# A nanobody interface with (3R)-hydroxymyristoyl-[acyl-carrier-protein] dehydratase

Target, the dehydratase from Bacteroidota: MLEDFYTLNEIQSLGEGKYTCYISLNPLHPIFKGHFPNNPITPGVCMLQIIKDITEGITHKELFLSKTANVKFMALINPNTSSELTLQLELTEQPDAIVVKNITSFGDTVALKLTNTYKLC

Starting nanobody (VHH): QVQLQESGGGLVQAGGSLRLSCAASAALDSSYSVGWYRQAPGKERAAAAAAIIGNATVAADSVKGRFTISRDNAKNTVYLQMNSLKPEDTAVYYCAAIRLGIPPRSYWGQGTQVTVSS

Backbone model:
Amino acid sequence: MLEDFYTLNEIQSLGEGKYTCYISLNPLHPIFKGHFPNNPITPGVCMLQIIKDITEGITHKELFLSKTANVKFMALINPNTSSELTLQLELTEQPDAIVVKNITSFGDTVALKLTNTYKLC
Amino acid sequence: QVQLQESGGGLVQAGGSLRLSCAASAALDSSYSVGWYRQAPGKERAAAAAAIIGNATVAADSVKGRFTISRDNAKNTVYLQMNSLKPEDTAVYYCAAIRLGIPPRSYWGQGTQVTVSS
Repeated sequence: MLEDFYTLNEIQSLGEGKYTCYISLNPLHPIFKGHFPNNPITPGVCMLQIIKDITEGITHKELFLSKTANVKFMALINPNTSSELTLQLELTEQPDAIVVKNITSFGDTVALKLTNTYKLC
Repeated sequence: QVQLQESGGGLVQAGGSLRLSCAASAALDSSYSVGWYRQAPGKERAAAAAAIIGNATVAADSVKGRFTISRDNAKNTVYLQMNSLKPEDTAVYYCAAIRLGIPPRSYWGQGTQVTVSS
């Protein structure tokens, strides 16, 4: 389990660079206690790290985040109440980059949309 | 530093099976994604065949249902079970591991040839 703040449980490949990923947040991890001790939220950098980890794992390339675009925060992710997340990823590989569209949800609620551009290290 | 050593390649007839092994010089904990990549004849780059990422596995569409990746943590070894082999599976198969983090680091084996005859 990477850094113990989340577990990647399953990846379903849908073809054409599309994946559905199921993760569980560890609500007891100290990283979640920063803003509101009794009502924690998941920091955006945690979500960026999860997306990067999965992208590197699937593509097996050393990547750095060059750009995050089209960011839309539509709901807070409270790891105590919304620990089971679904990430819908669409990876588009280019000669010098990988573009990743992400939609993160819990239950029927879309929480986060963004597009990351990764460059090869 | 992690060193990776593949074994188990060879010549096999279409429809046959092979099991590839990848021995790692150190434990590959959950901070690593580990997998098998293959470079077909005439291709400039290796493409992913199957990988383990955390508790999940993923396989390329062309091998789903035929290839199974697994690991034995006690032996620091990753396996690729290849069944129902087709001539299009002919390639050099590389074991590779990437330590996820900042910065990420990747390690590659030297490759093992798999040849599937018709």

The site comprised target strand residues between T7 and Y19, a helix running through Q49 to I58, and the loop H60–E62. In the starting design, the binder's CDR2 lay against the strands and the end of the helix, CDR3 covered target D53, E56 and E62, and framework residues Y37 and W108 met target H60.

Residues are numbered sequentially along each chain, without an antibody scheme. All mutations were in the binder, and each variant was compared with the parent sequence, the best design at that point. Every structure and every gain, loss or lack of change described here was estimated by computation, not measured.

## CDR3 and the acidic patch

I98H was predicted to be deleterious. In the parent sequence, this CDR3 isoleucine rested against target E56, H60 and E62, whereas the histidine variant could not be placed reliably on the target. Although the patch is charged, its side chains also offer nonpolar surface, which an aliphatic residue may have fitted better than a flat, polar ring.

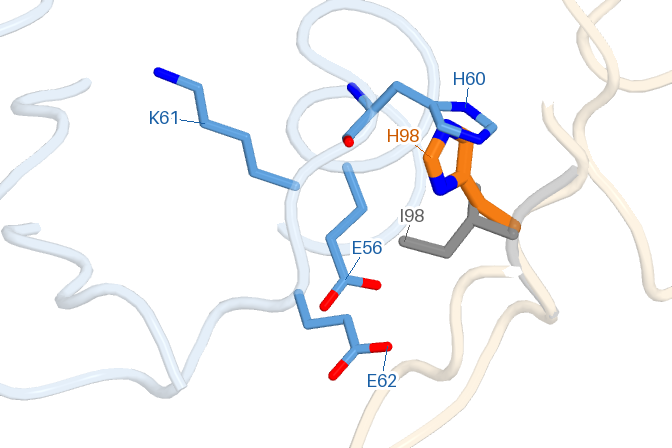
I98H laid onto the parent pose, with the old side chain in gray, the new one in orange and target E56, H60, K61 and E62 in blue. These views use one predicted model apiece and draw its polar contacts as dashes; the text counts only contacts that most of the models share.

L100I scored below the parent sequence. The CDR3 leucine had contacted target L2, D53 and E56, and no dependable binding arrangement emerged with isoleucine. Because the two residues are isomers, the loss probably reflected shape, with the branch moved closer to the backbone.

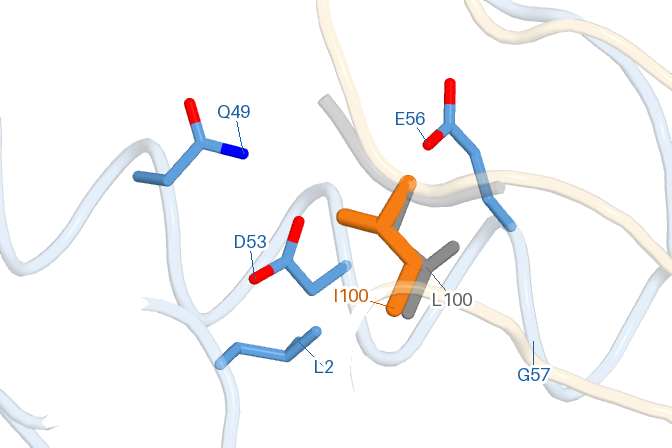
L100I laid onto the parent pose, beside target L2, Q49, D53, E56 and G57.

With P103R, predicted binding was stronger, and this variant became the parent sequence. Neither residue at this CDR3 position made a persistent target contact. Elsewhere, binder S33 gained packing against target G57, and binder D61 lost its hydrogen bond to target S13. The contacts did not clearly explain the gain, though a freer loop or a positive charge near an acidic surface may have contributed.

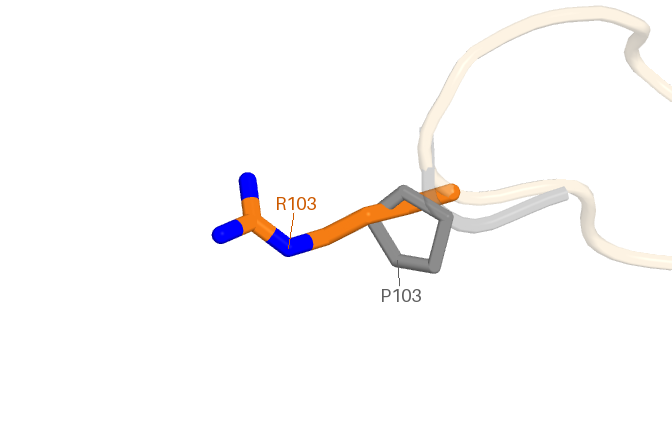
P103R, with no target residue close enough to be drawn.

## CDR1, CDR2 and the target's N-terminal segment

S30N was predicted to be neutral and was not kept. The CDR1 serine only grazed target M1 in the parent sequence, and asparagine found no lasting partner, so there was apparently little to lose or gain.

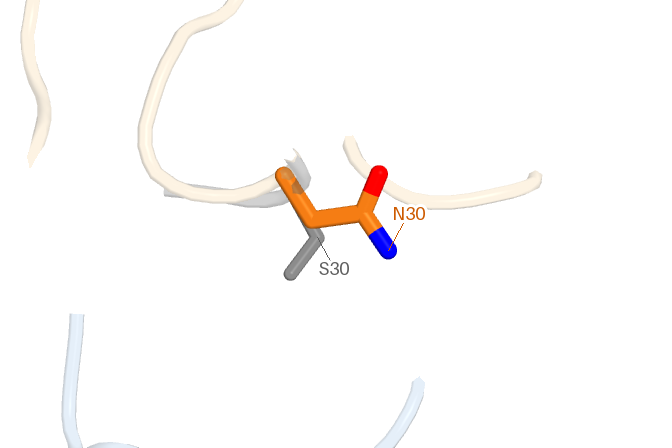
S30N, with no target residue near enough to show.

G54V was computed to be strongly unfavorable. The CDR2 glycine had made marginal contact with target L8, and the valine variant had no well-defined position on the target. A β-branched side chain may have crowded the strand or restricted the backbone of the CDR2 turn.

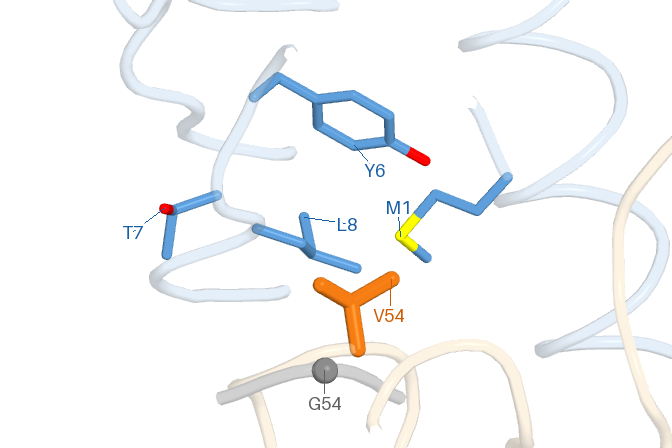
G54V superimposed on the parent pose, near target M1, Y6, T7 and L8.

## Backbone contacts of CDR3 and CDR2, and the CDR1 rim

G101S+P104R made predicted binding much weaker. In CDR3, the G101 backbone had formed a hydrogen bond with target K52, while P104 lay against target E56 and E62. The variant gave no reliable complex. Replacing both a glycine and a proline could have reshaped the loop, but their effects could not be separated.

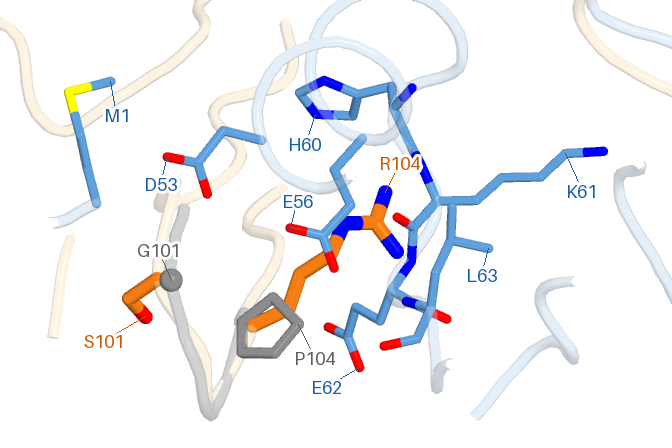
G101S+P104R laid onto the parent pose, with target M1, D53, E56, H60, K61, E62 and L63.

N55G+A56G scored far below the parent sequence. In CDR2, N55 had been hydrogen-bonded to target L8, backbone to backbone, and A56 had nestled among target L8, E10 and I11. The variant's placement was uncertain. The mutations removed the alanine methyl group and left positions 54–56 all glycine, which plausibly made the segment too flexible to pair with the strand.

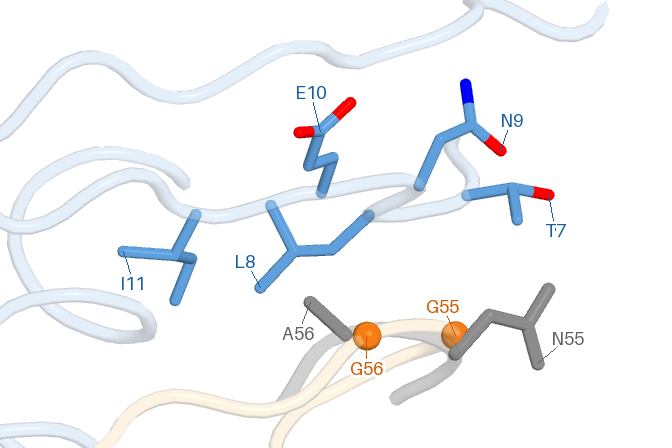
N55G+A56G laid onto the parent pose, along target T7, L8, N9, E10 and I11.

S30A left predicted binding essentially unchanged, and the parent sequence was retained. Alanine lost the serine's faint contact with target M1 and made no steady replacement. Together with S30N, this suggested that the hydroxyl at this edge of CDR1 contributed little.

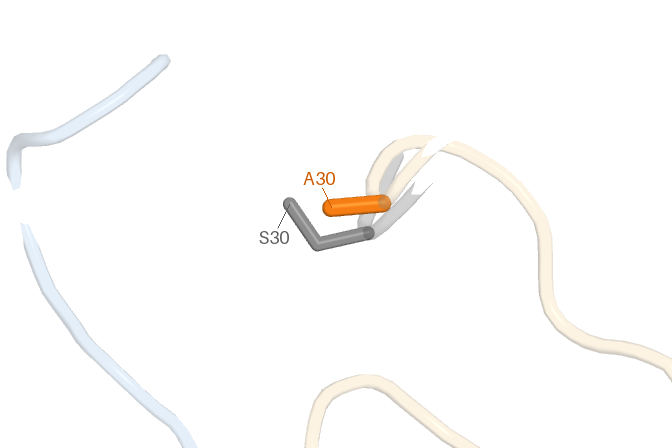
S30A, with no target residue within drawing range.

The N55D variant was much less likely to bind, by the model. The parent's backbone hydrogen bond to target L8 could not be confirmed, because the variant had no dependable placement. Aspartate is almost the same shape as asparagine, so its charge was the likely cause, perhaps through repulsion from target E10 or the cost of shedding water. The side chain thus mattered even where the hydrogen bond came from the backbone.

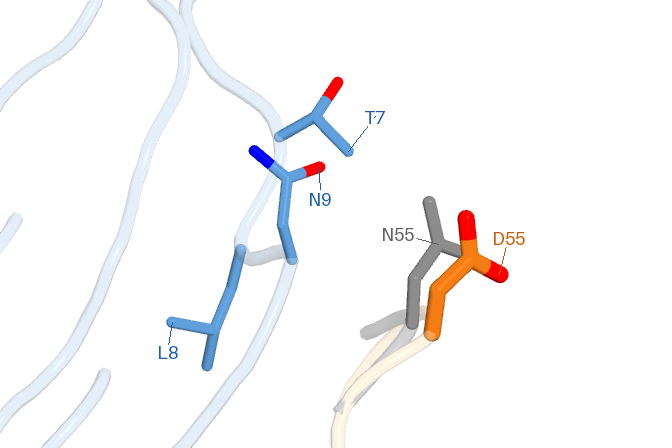
N55D superimposed on the parent pose, next to target T7, L8 and N9.

## The target helix and the H60–E62 loop

A51Y+G101Y was predicted to be strongly deleterious. A51 in CDR2 had brushed target G57, and the G101 backbone in CDR3 had bonded to target K52. No credible complex was obtained with the tyrosines. Either ring may have been too large for the space beside the helix.

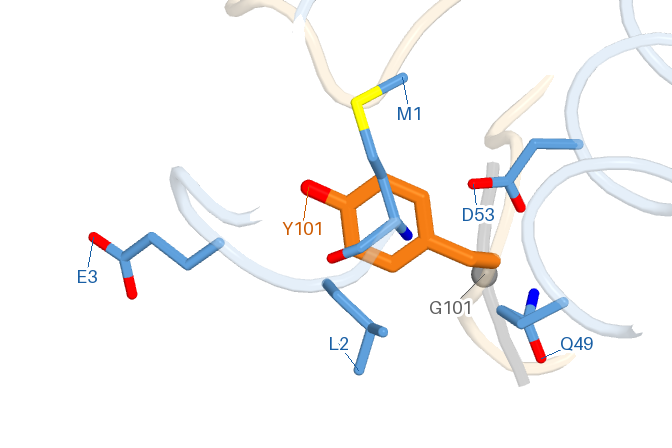
G101Y laid onto the parent pose, with target M1, L2, E3, Q49 and D53.

Predicted binding was weaker with S106R. This CDR3 serine had sat against target E62 and hydrogen-bonded to it through both backbone and side chain, whereas the arginine variant could not be positioned with certainty. Arginine can pair with glutamate, but it was probably too long to reproduce the close fit of the hydroxyl.

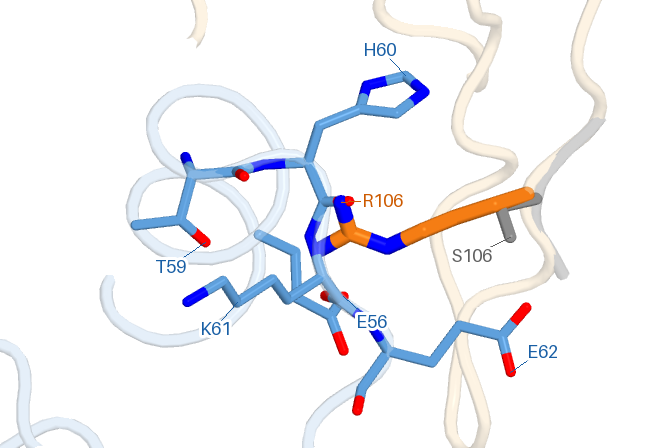
S106R laid onto the parent pose, near target E56, T59, H60, K61 and E62.

N55L+I98H was computed to be highly unfavorable. It altered both the CDR2 residue paired with the backbone of target L8 and the CDR3 residue lying on target E56, H60 and E62, and the binding mode was left unresolved. I98H alone had been less damaging in an earlier parent sequence, which hinted at an additional cost from leucine at 55.

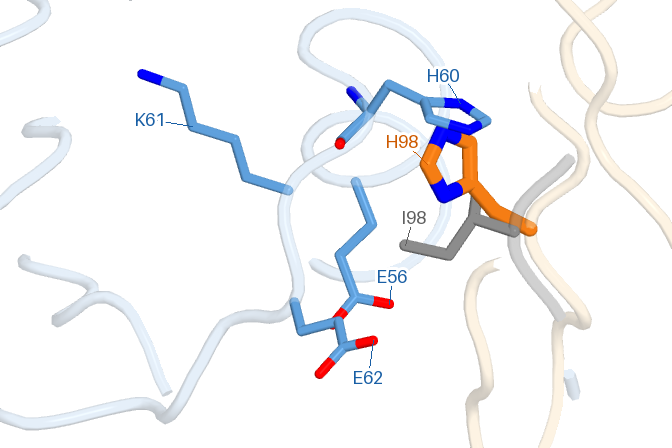
I98H from the double mutant, laid onto the parent pose with target E56, H60, K61 and E62.

## CDR2 at the strand and CDR3 at the helix

G54Q+P104S scored above the parent sequence and replaced it. Where the CDR2 glycine had hardly reached target L8, glutamine lay against that residue and hydrogen-bonded to its backbone. In CDR3, serine exchanged the proline's packing against target E56 and E62 for a hydrogen bond to E56. Either change could have produced the gain. The tolerance of glutamine suggested that valine's problem at 54 had been branching or hydrophobicity more than size.

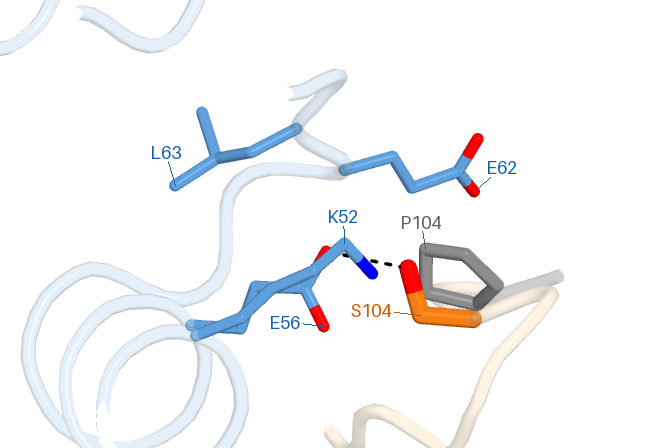
P104S with target K52, E56, E62 and L63.

For N55F+G101L, predicted binding was far weaker. In the new parent sequence, binder N55 only skimmed target T7, L8 and N9, while the binder G101 backbone hydrogen-bonded to target Q49 and K52. The variant did not settle into a reliable complex. Bulky hydrophobic groups may have disturbed either loop, consistent with the earlier losses involving these positions.

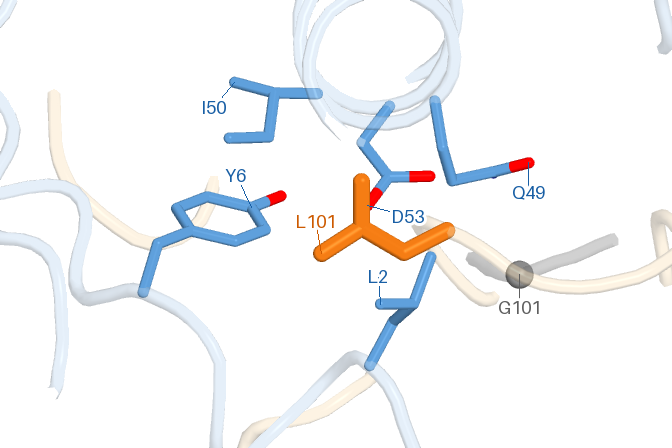
G101L superimposed on the parent pose, among target L2, Y6, Q49, I50 and D53.

A56R+T57L was much less likely to bind, by the model. In CDR2, A56 had fitted against target L8, E10 and I11, and T57 had lightly touched target I11. The new contacts could not be assigned with confidence. Arginine may have overfilled the alanine's space despite the nearby glutamate, although an effect of the leucine was not excluded.

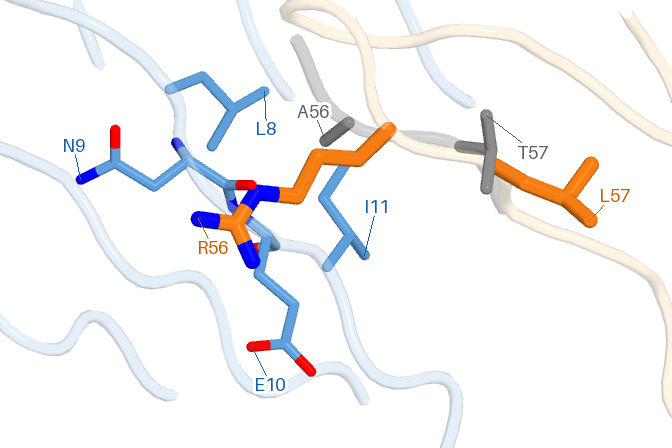
A56R+T57L laid onto the parent pose, beside target L8, N9, E10 and I11.

## CDR1 and CDR3 around target H60 and the helix

G35H+I102N scored far below the parent sequence. Both original residues had made only glancing contacts, G35 of CDR1 with target H60 and I102 of CDR3 with target Q49 and K52, and the variant's placement was unreliable. Such slight contacts did not account for so large a loss. Histidine may have crowded target H60, or asparagine may have altered CDR3.

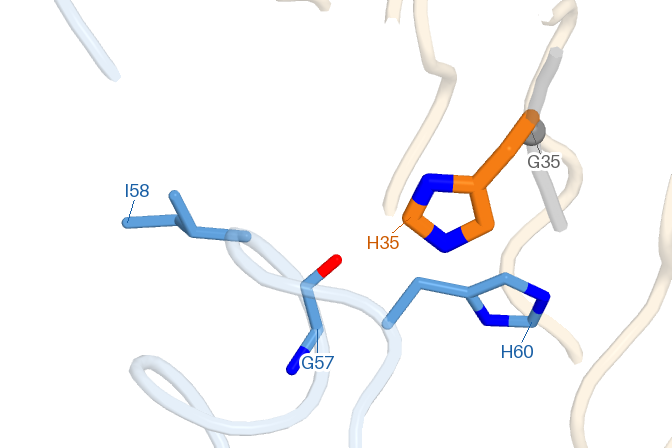
G35H with target G57, I58 and H60.

S33G+I98P was predicted to be severely deleterious. S33 in CDR1 had lain against target G57 and hydrogen-bonded to its backbone, while its own backbone bonded to target H60. I98 in CDR3 had covered target E56, H60 and E62. No trustworthy arrangement was found for the variant. Loss of the serine hydroxyl, distortion of the backbone by proline, or both could have been responsible.

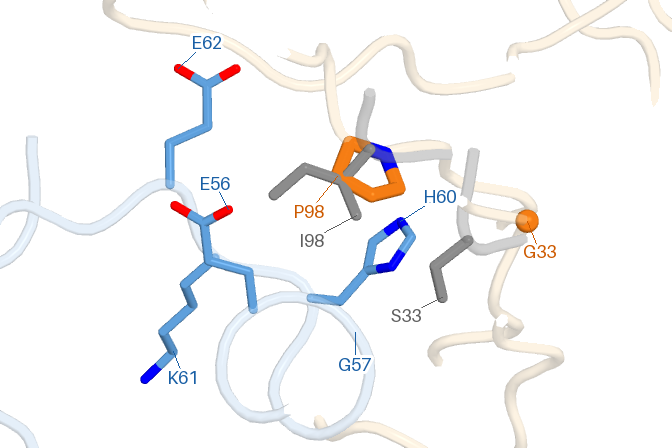
S33G+I98P with target E56, G57, H60, K61 and E62.

## The acidic helix face and the N-terminal rim

L100H was computed to be favorable and was carried forward. The CDR3 histidine kept the leucine's packing against target D53 and E56 and added a hydrogen bond to E56. Elsewhere, framework W108 gained contact with target H60, while binder S33 lost its interactions with target G57 and H60. Unlike leucine or isoleucine, histidine can both cover this acidic surface and donate a hydrogen bond, which may explain the gain.

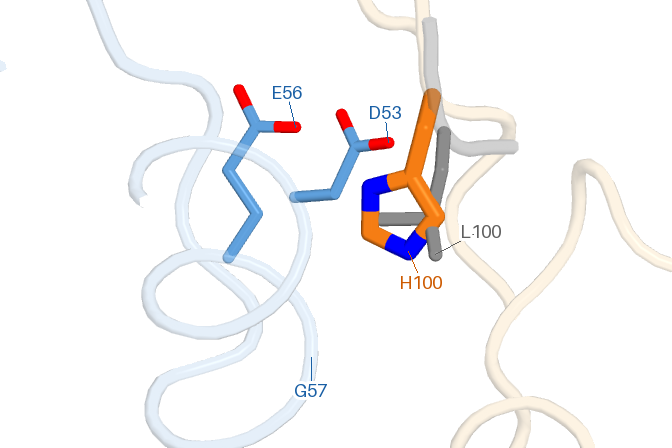
L100H with target D53, E56 and G57.

S30N+Q54G was predicted to be beneficial, and both mutations were kept. In CDR1, position 30 traded a faint contact with target D4 for one with E3. In CDR2, the return to glycine gave up packing against target T7 and L8 and the hydrogen bond to the L8 backbone, leaving only a light touch on L8. These contacts did not explain the improvement. The earlier neutrality of S30N pointed tentatively to glycine easing the turn, but neither mutation was tested alone in this background.

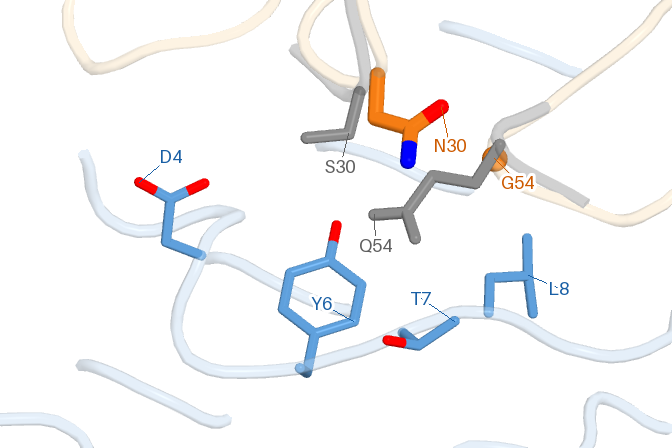
S30N+Q54G with target D4, Y6, T7 and L8.

## The interface as a whole

The best design was the starting nanobody with S30N+L100H+P103R+P104S: QVQLQESGGGLVQAGGSLRLSCAASAALDNSYSVGWYRQAPGKERAAAAAAIIGNATVAADSVKGRFTISRDNAKNTVYLQMNSLKPEDTAVYYCAAIRHGIRSRSYWGQGTQVTVSS

Its predicted binding was far stronger than that of the starting design, and its interface was modelled with confidence.

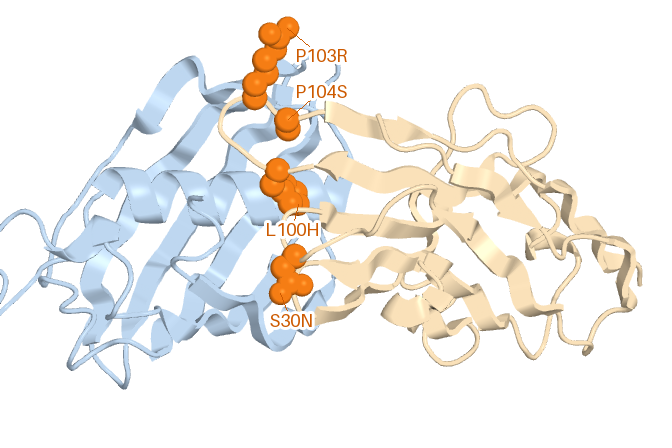
The whole final complex, with the target in pale blue, the binder in pale orange and the side chains that differ from the start as orange spheres.

Along the target strand, the predictions favored a compact CDR2, with N55 paired to the backbone of target L8 and a small A56 against target L8, E10 and I11. Glycine or glutamine was accommodated at binder position 54. The hydrophobic binder I53 bridged target L8, I11, G57 and I58, binder K64 bonded to the backbone of target S13, and binder Y37, A96 and W108 surrounded target H60, although none of these binder residues was varied.

On the acidic face, the predictions favored an aliphatic residue at binder position 98 and hydrogen-bond donors of modest size around it: H100 and S104 for target E56, and S106 for target E62. Binder G101 supplied a backbone bond to target K52. Arginine was favored at 103, where it made no steady contact, and position 30 accepted serine, alanine or asparagine.

The single mutations that the predictions disfavored were valine at 54, aspartate at 55, histidine at 98, isoleucine at 100 and arginine at 106. Combined mutations argued, less specifically, against replacing binder G101, adding bulk at binder G35, A51 or A56, or introducing glycine or proline at positions 33, 55, 56 and 98. Overall, the predictions favored small residues where the loops approached the target closely, and well-fitted hydrogen-bond donors against its glutamates.